# Fitting a nanobody to a cupin's loop and strands

This site on a cupin domain-containing protein from Bacteroidota poses a mixed chemical problem: a loop of acidic and greasy residues runs beside hydrophobic strands. A binder must cover the nonpolar surface while leaving charges and backbone groups with partners.

Target sequence: MSTNLRDYITSSELEDWKPLIEDGINTHGIFVKVLRYDNAIKRAVTFLLKFEAGASYPYHNHPAGEEAFVMDGEVYFNEQKLRKGDYLYTPPTFKHSVKTDTGCVILFIVPQEVEIL

Starting nanobody: QVQLVETGGGLVQAGGSLRLSCVASGGIPSRYVMGWFRQAPGKERDFVAGITGSDGNTYYQDSVKGRFTISRDNAKNTVYLQMNSLKPEDTAVYYCKAARGWSFVYESDDDVWGRGTLVTVSS

Modelled complex:
Amino acid sequence: MSTNLRDYITSSELEDWKPLIEDGINTHGIFVKVLRYDNAIKRAVTFLLKFEAGASYPYHNHPAGEEAFVMDGEVYFNEQKLRKGDYLYTPPTFKHSVKTDTGCVILFIVPQEVEIL
Amino acid sequence: QVQLVETGGGLVQAGGSLRLSCVASGGIPSRYVMGWFRQAPGKERDFVAGITGSDGNTYYQDSVKGRFTISRDNAKNTVYLQMNSLKPEDTAVYYCKAARGWSFVYESDDDVWGRGTLVTVSS
């Protein structure tokens, strides 16, 4: 384990937005920056999503829960509107969808793969 | 074991076209995303285009939209990249990649990569 703090720093402003690509789901208008990738479970655990205006992500479940923090814009988780500064924790088995009318940027922490319903 | 082999690279003048092919052997699961990255000299490998397996959705880097077209022939286990209106800045080694889900756009130890094919665009 490194004792150099720089080995643990990721600067999101130096990362490019890349398209979110998932087989079987329409993810057009959604972009990702990965902040932490966990090699032990082979997945991104902490990431930013940028949703362009009108983009959505379908109804799904997070088997180990999900944390979300709205960094910019406005977004609906199910029927609940969240805006910049709002934080959401959904426990395991709490199902939701995500959509935005005007666009948003959200920090996500997702310990396990999503289950599309 | 899945292997990816790229063909179709070469030297072309600016404004020209090339078609890259990537043949997958060993069977690619239908849910894998396949596509292309490129690495110009002195730069990191960067996303170019991707195509999903089950629904055929396509994604492109902004700088290649309208010029490049990705397509997939599942019967031949082949992904194509049609590159039109080529520019000198498109000069790079082009790599085919296959990966599950959205790890496609990020490097992972489980990614499947081809060996690459060189595209040189002269002015």

All structures and outcomes here are computed, with nothing measured in a laboratory. Numbering is sequential along each chain. Mutations always belong to the binder, and each variant is compared with the template, the best design so far.

## CDR2 and CDR3 across the site

The first variant combines Ser54Glu, Thr58Asp, Tyr59Arg and Gly101Ala. Ser54 and Thr58 hydrogen-bond to target Asp23 and His28 respectively, Tyr59 covers target Pro19, Ile21 and His28, and Gly101 grazes Ile21. The predicted outcome for engagement is a large loss. No reliable pose emerges, so blame cannot be assigned, although glutamate near target Asp23 may be repelled.

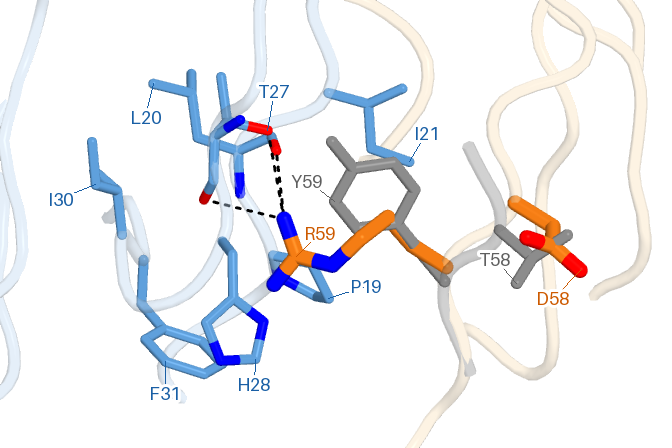
Tyr59Arg and Thr58Asp near target Pro19 and His28, with old side chains gray, new ones orange and target residues blue. In every panel, a dashed line is a polar contact in that particular model; only those that persist from model to model count as bonds in the text.

Val105Leu and Tyr106Phe alter a valine touching target Lys18 and Ile21 and a tyrosine bonded to the backbone of target Val32 and Val34. The pair would seem to leave predicted affinity lower. Leu105 adds target Pro19, while Phe106 retains only packing against Val34. Neither effect is isolated.

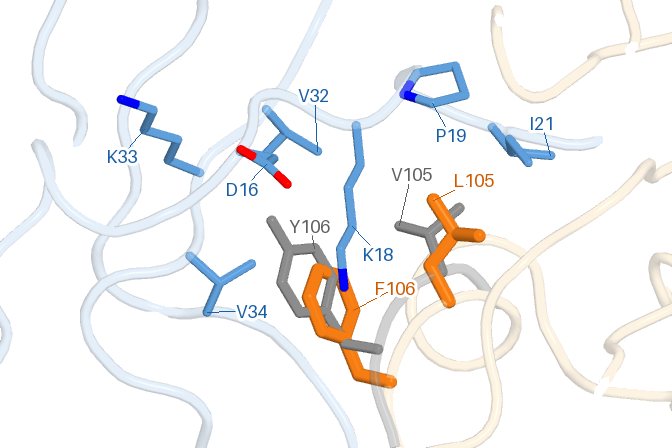
Tyr106Phe and Val105Leu near target Lys18 and Val34.

Tyr106Leu replaces that tyrosine alone, and the computed binding verdict is neutral. Leucine still meets target Val34, suggesting that the tyrosine's hydrogen bonds are dispensable here.

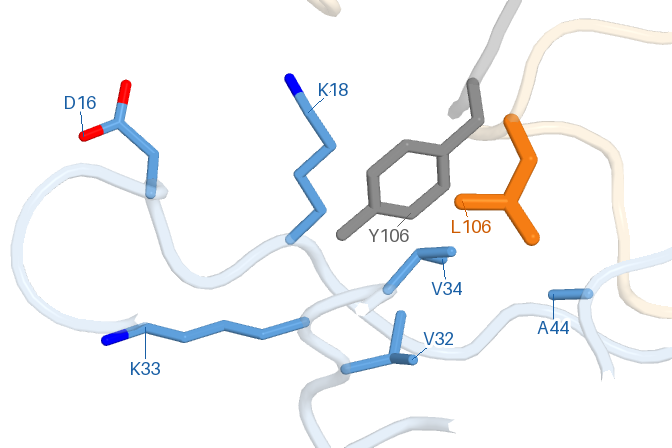
Tyr106Leu near target Val32 and Val34.

Next come Gly53Arg, Asn57Leu, Trp102Met and Val105Trp. Gly53 bonds to target Asp23, Asn57 skims target Asn26, Trp102 covers a target patch including Leu20, Val32 and Phe47, and Val105 touches Lys18. This variant is predicted to associate as readily as the template. Arg53 keeps the backbone bond, Leu57 rests on Asn26, Met102 retains most of the patch, and Trp105 bonds to target Pro19. Gains and costs may cancel.

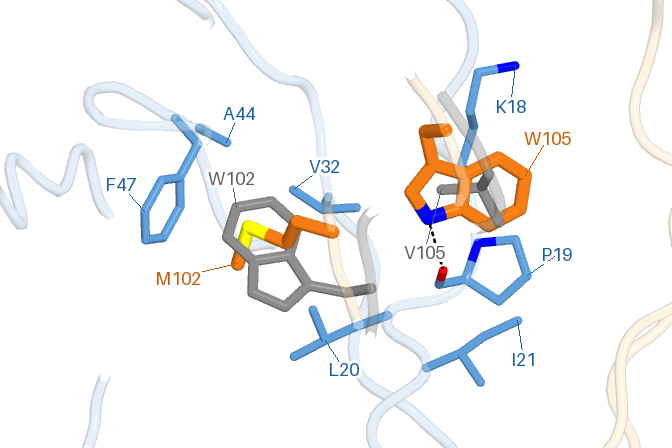
Trp102Met and Val105Trp near target Pro19, Leu20 and Phe47.

Gly101Val and Tyr106Gln change the glycine beside target Ile21 and the tyrosine on target Val34. Modelled engagement is reduced. The pose shifts, Gln106 leaves Val34, and binder Trp102 loses target Leu20 and Glu22. Either bulk at 101 or polarity at 106 could be responsible.

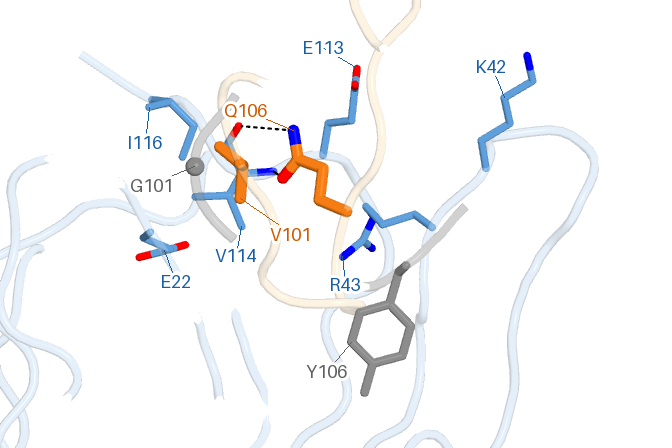
Tyr106Gln and Gly101Val near target Glu22 and Lys42, with the old binder laid onto the new pose.

Tyr59Asn and Tyr106Asp replace the rings on target Pro19 and Val34, respectively. The predicted outcome is a large loss, with no dependable pose. Short polar groups probably cover these nonpolar surfaces poorly.

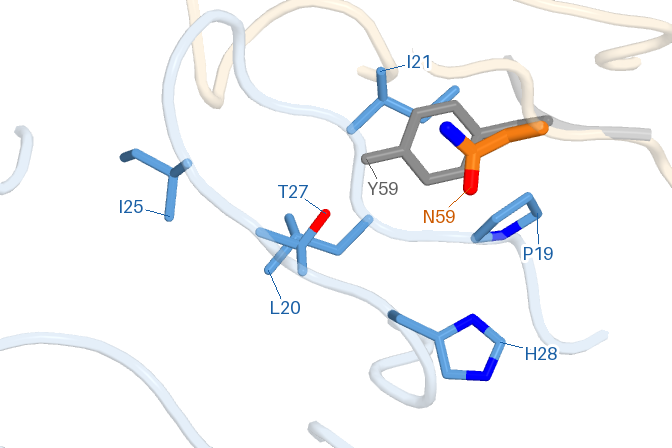
Tyr59Asn near target Pro19, Ile21 and His28.

## The rim and the loop around target Asp23

Glu107Asp shortens a side chain with no persistent target contact. It would seem to leave predicted affinity where it was. Asp107 only brushes target Tyr37, probably too lightly to matter.

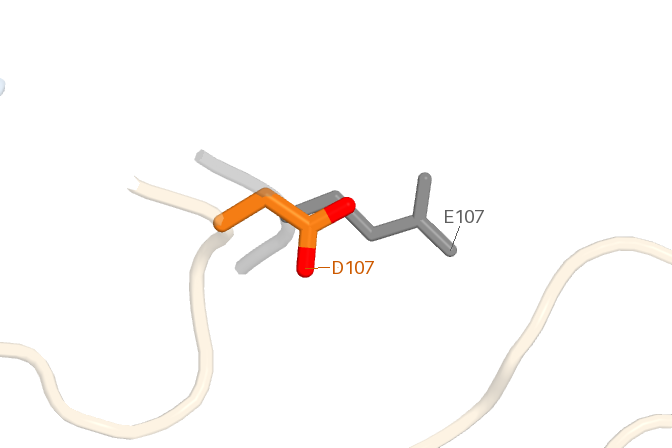
Glu107Asp, with no target residue close enough to draw.

Asn57Leu now comes alone, replacing an amide that skims target Ile25, Asn26 and His28. The computed binding verdict is favorable, and Leu57 joins the template. It settles against Asn26, while binder Ser54 takes over from binder Asp55 in bonding to the backbone of target Gly24. Leucine plausibly fits more closely, since even a polar target residue offers surface for packing.

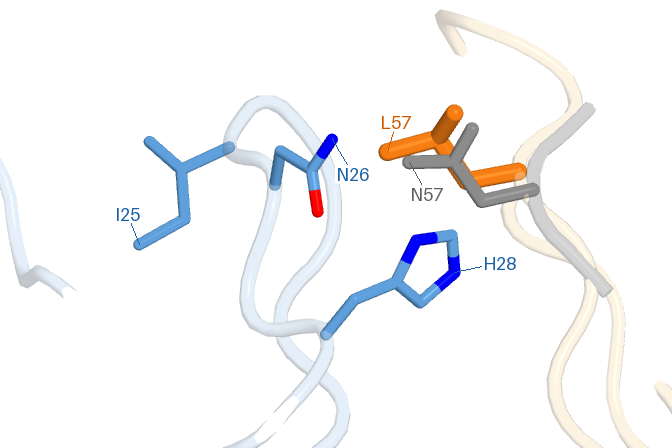
Asn57Leu near target Ile25, Asn26 and His28.

Thr52Asn changes a residue lying against target Asp23. The variant is expected to associate less readily. Asn52 adds a hydrogen bond to the backbone of target Glu22, but binder Tyr59 loses target Pro19. The new bond may not repay the disturbed packing.

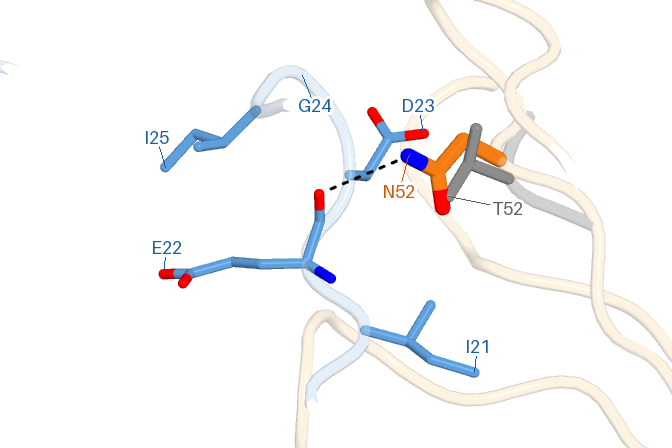
Thr52Asn near target Glu22 and Asp23.

Arg31Asp and Ser108Gly alter residues that lightly touch target Asp23 and Tyr37, respectively. Modelled engagement is comparable to the template's. Asp31 remains marginal and Gly108 has no lasting contact, which may explain the indifference.

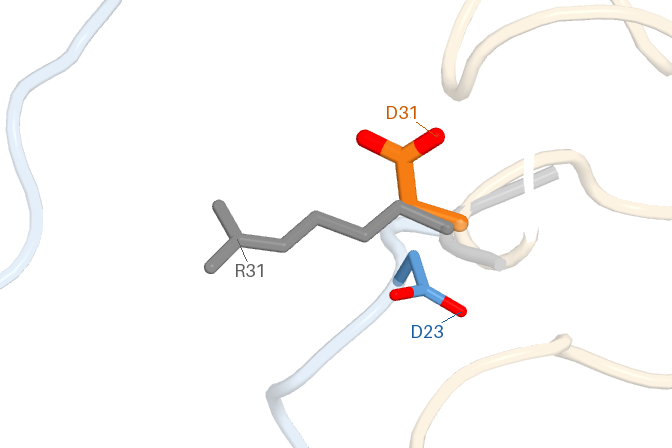
Arg31Asp near target Asp23.

## CDR3 and its neighbors between loop and strands

Trp102Met, Ser103Ile, Phe104Trp and Glu107Asp arrive together. Trp102 covers the hydrophobic patch and bonds to target Glu22, Ser103 grazes target Ile21, Phe104 leans on it, and Glu107 has no regular partner. The predicted outcome is an improvement, and all four enter the template. Met102 touches Glu22, Ile103 covers target Val32, Val34 and Phe47, and Trp104 pairs backbone to backbone with Ile21. The loop appears to gain a main-chain bond while keeping the patch covered, though no single mutation can claim the credit.

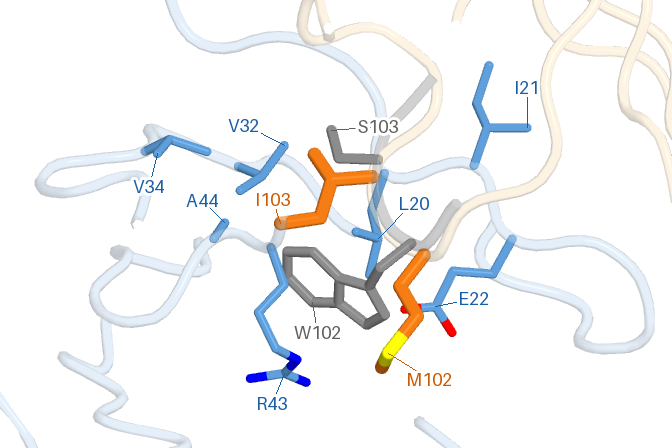
Trp102Met and Ser103Ile near target Glu22, Val32 and Val34.

Gly101Leu adds a side chain where glycine skims target Ile21 and Glu22. It would seem to leave predicted affinity far lower. Leu101 reaches Glu22, but binder Ile103 loses target Val34 and Phe47, and binder Trp104 loses its backbone bond. Glycine's smallness or flexibility probably lets CDR3 seat itself.

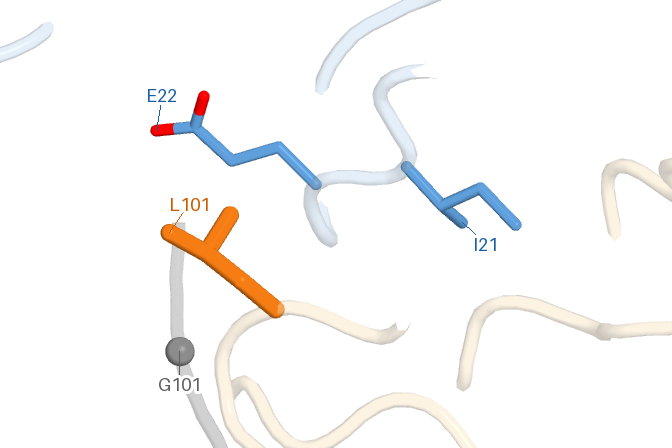
Gly101Leu near target Ile21 and Glu22.

Arg31Asp and Ser108Gly return on the current template, where Arg31 forms a salt bridge with target Asp23 and Ser108 brushes target Tyr37. The computed binding verdict is favorable, and both are carried forward. That bridge disappears, but Gly108 pairs with the backbone of target Lys42, binder Asp46 bridges to target Lys18, and binder Met102 reaches target Val114. The remodelled CDR3 may exploit glycine's freedom, which would explain why a previously neutral pair now helps.

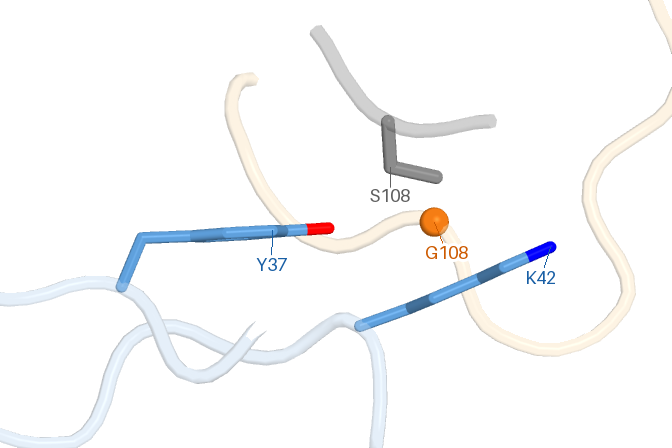
Ser108Gly near target Tyr37 and Lys42.

Thr52Tyr puts a ring where threonine meets target Asp23. The variant is predicted to associate far less readily, and no credible pose emerges. Together with the asparagine result, this suggests a snug space suited to threonine.

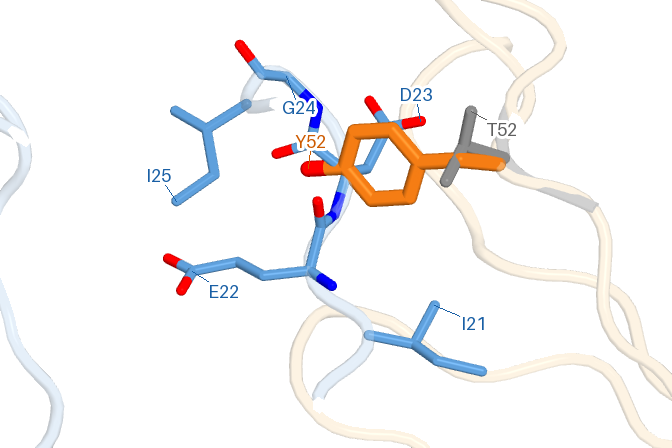
Thr52Tyr near target Asp23, with the variant laid onto the earlier design's pose.

Met102Val shortens a side chain touching target Glu22, Phe47 and Val114. Modelled engagement is about the same, and methionine stays. Val102 meets target Glu113 instead, perhaps tolerated because binder Ile103 covers the patch.

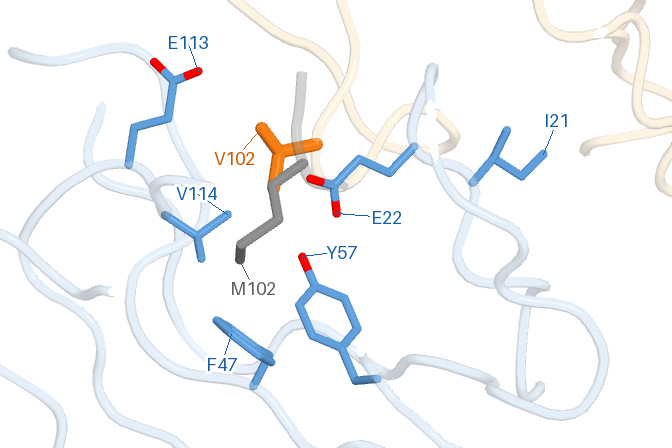
Met102Val near target Phe47, Glu113 and Val114.

## Both flanks of target Ile21

Tyr32Lys, Gly53Thr, Tyr59Phe and Val105Asp span all three CDRs. Tyr32 grazes target Asp23, Gly53 bonds to it, Tyr59 bonds to target Thr27, and Val105 touches target Lys18. The predicted outcome is a large loss. Thr53 adds a bond to Asp23, but Phe59 loses the Thr27 bonds, Asp105 finds no stable partner, and binder Trp104 loses its backbone pairing. The missing hydroxyl and the new charge at 105 are both plausible causes.

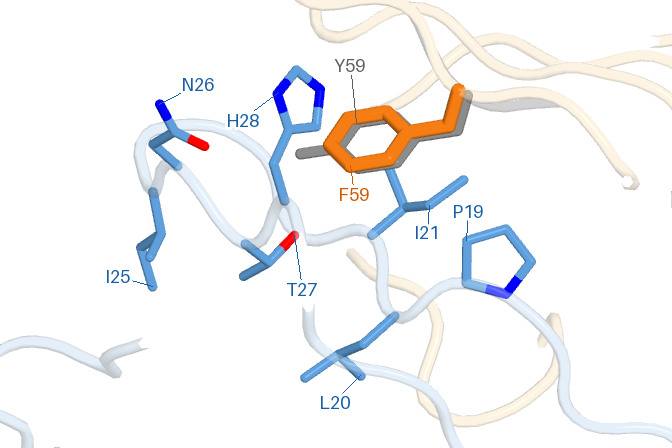
Tyr59Phe near target Pro19, Thr27 and His28.

Leu57Met, Met102Arg, Ile103Leu and Asp109Lys follow. On the target, Leu57 touches Asn26, Met102 and Ile103 share Phe47, and Asp109 skims Lys42. The set would seem to leave predicted affinity unchanged, and the template stands. Arg102 forms a salt bridge with target Glu22, Leu103 takes over the backbone bond to Ile21, and binder Trp104 moves onto target Val34 and Ala44. CDR3 apparently finds an equivalent arrangement.

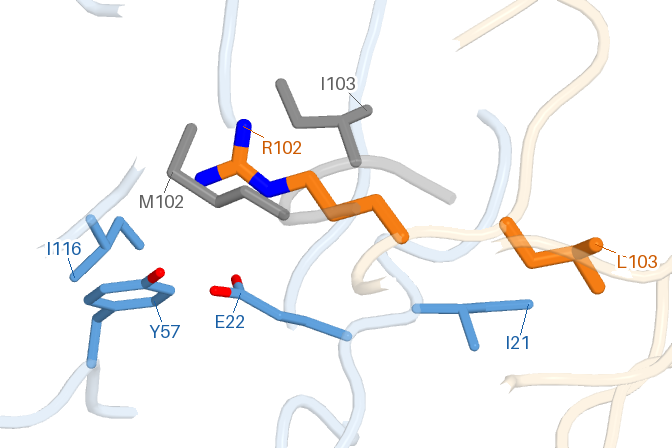
Met102Arg and Ile103Leu near target Ile21 and Glu22, with the old binder laid onto the new pose.

Another variant joins Asp31Glu, Leu57Ser, Tyr59Phe and Gly101Asn. Asp31 and Gly101 make only glancing contacts, while Leu57 and Tyr59 hold target Asn26 and Thr27. The computed binding verdict is strongly unfavorable. The pose shifts, Ser57 leaves Asn26, Phe59 lacks the Thr27 bonds, and binder Met102 loses its packing. Several costs probably accumulate.

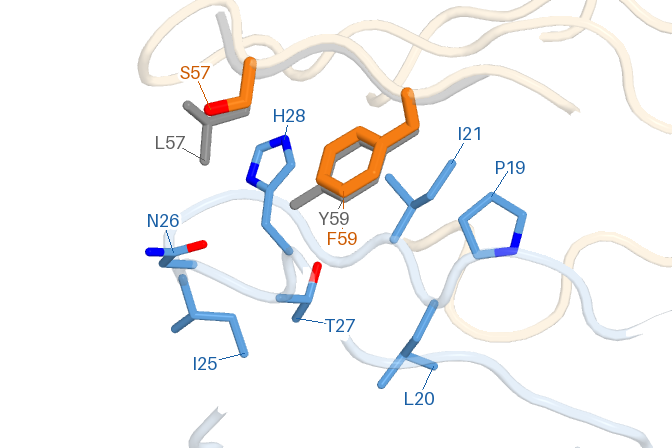
Tyr59Phe and Leu57Ser near target Asn26 and Thr27.

Gly101Tyr replaces the glycine bordering target Ile21, Glu22 and Glu113. The variant is expected to associate far less readily. The ring gains no firm contact, binder Ile103 loses target Val32, and binder Trp104 loses its backbone bond, again suggesting that bulk here unseats CDR3.

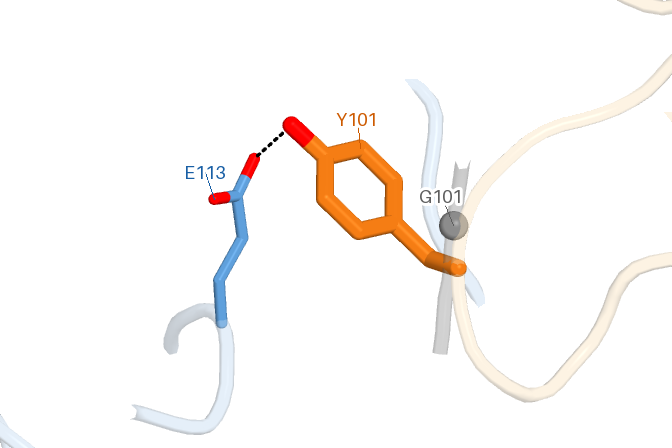
Gly101Tyr near target Glu113.

## The whole interface

The best design carries Arg31Asp, Asn57Leu, Trp102Met, Ser103Ile, Phe104Trp, Glu107Asp and Ser108Gly. Its interface is confidently modelled, and its predicted binding is far better than the starting nanobody's.

Final sequence: QVQLVETGGGLVQAGGSLRLSCVASGGIPSDYVMGWFRQAPGKERDFVAGITGSDGLTYYQDSVKGRFTISRDNAKNTVYLQMNSLKPEDTAVYYCKAARGMIWVYDGDDDVWGRGTLVTVSS

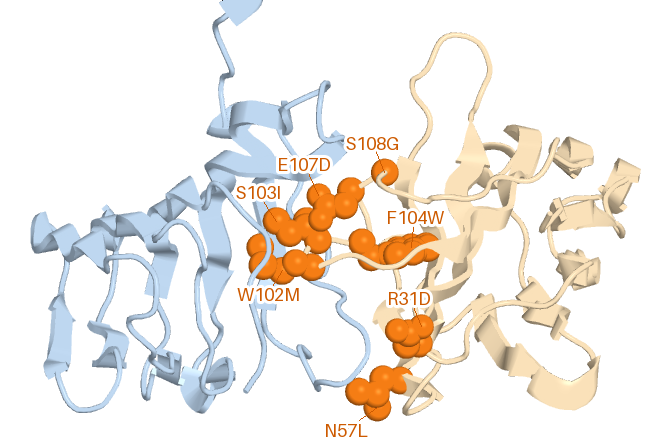
The final complex, with the target pale blue, the binder pale orange and side chains that differ from the start as orange spheres.

Along the target's loop, the predictions favor a compact threonine at binder position 52, hydrogen bonds from 53 and 54 to target Asp23, and a hydrophobic side chain such as leucine at 57. At 59 they favor tyrosine, whose ring covers target Pro19 and Ile21 while its hydroxyl can bond to Thr27, although this position is never changed alone.

In CDR3, they favor glycine at 101, hydrophobic residues at 103 and 104, and backbone pairing with target Ile21. Nonpolar contact at 105 and 106 appears useful, position 102 accepts varied chemistry, and Gly108 with Asp31 helps once CDR3 is remodelled. The predictions argue against bulk at 52 or 101 and, less certainly, against small polar or charged replacements at 59, 105 and 106.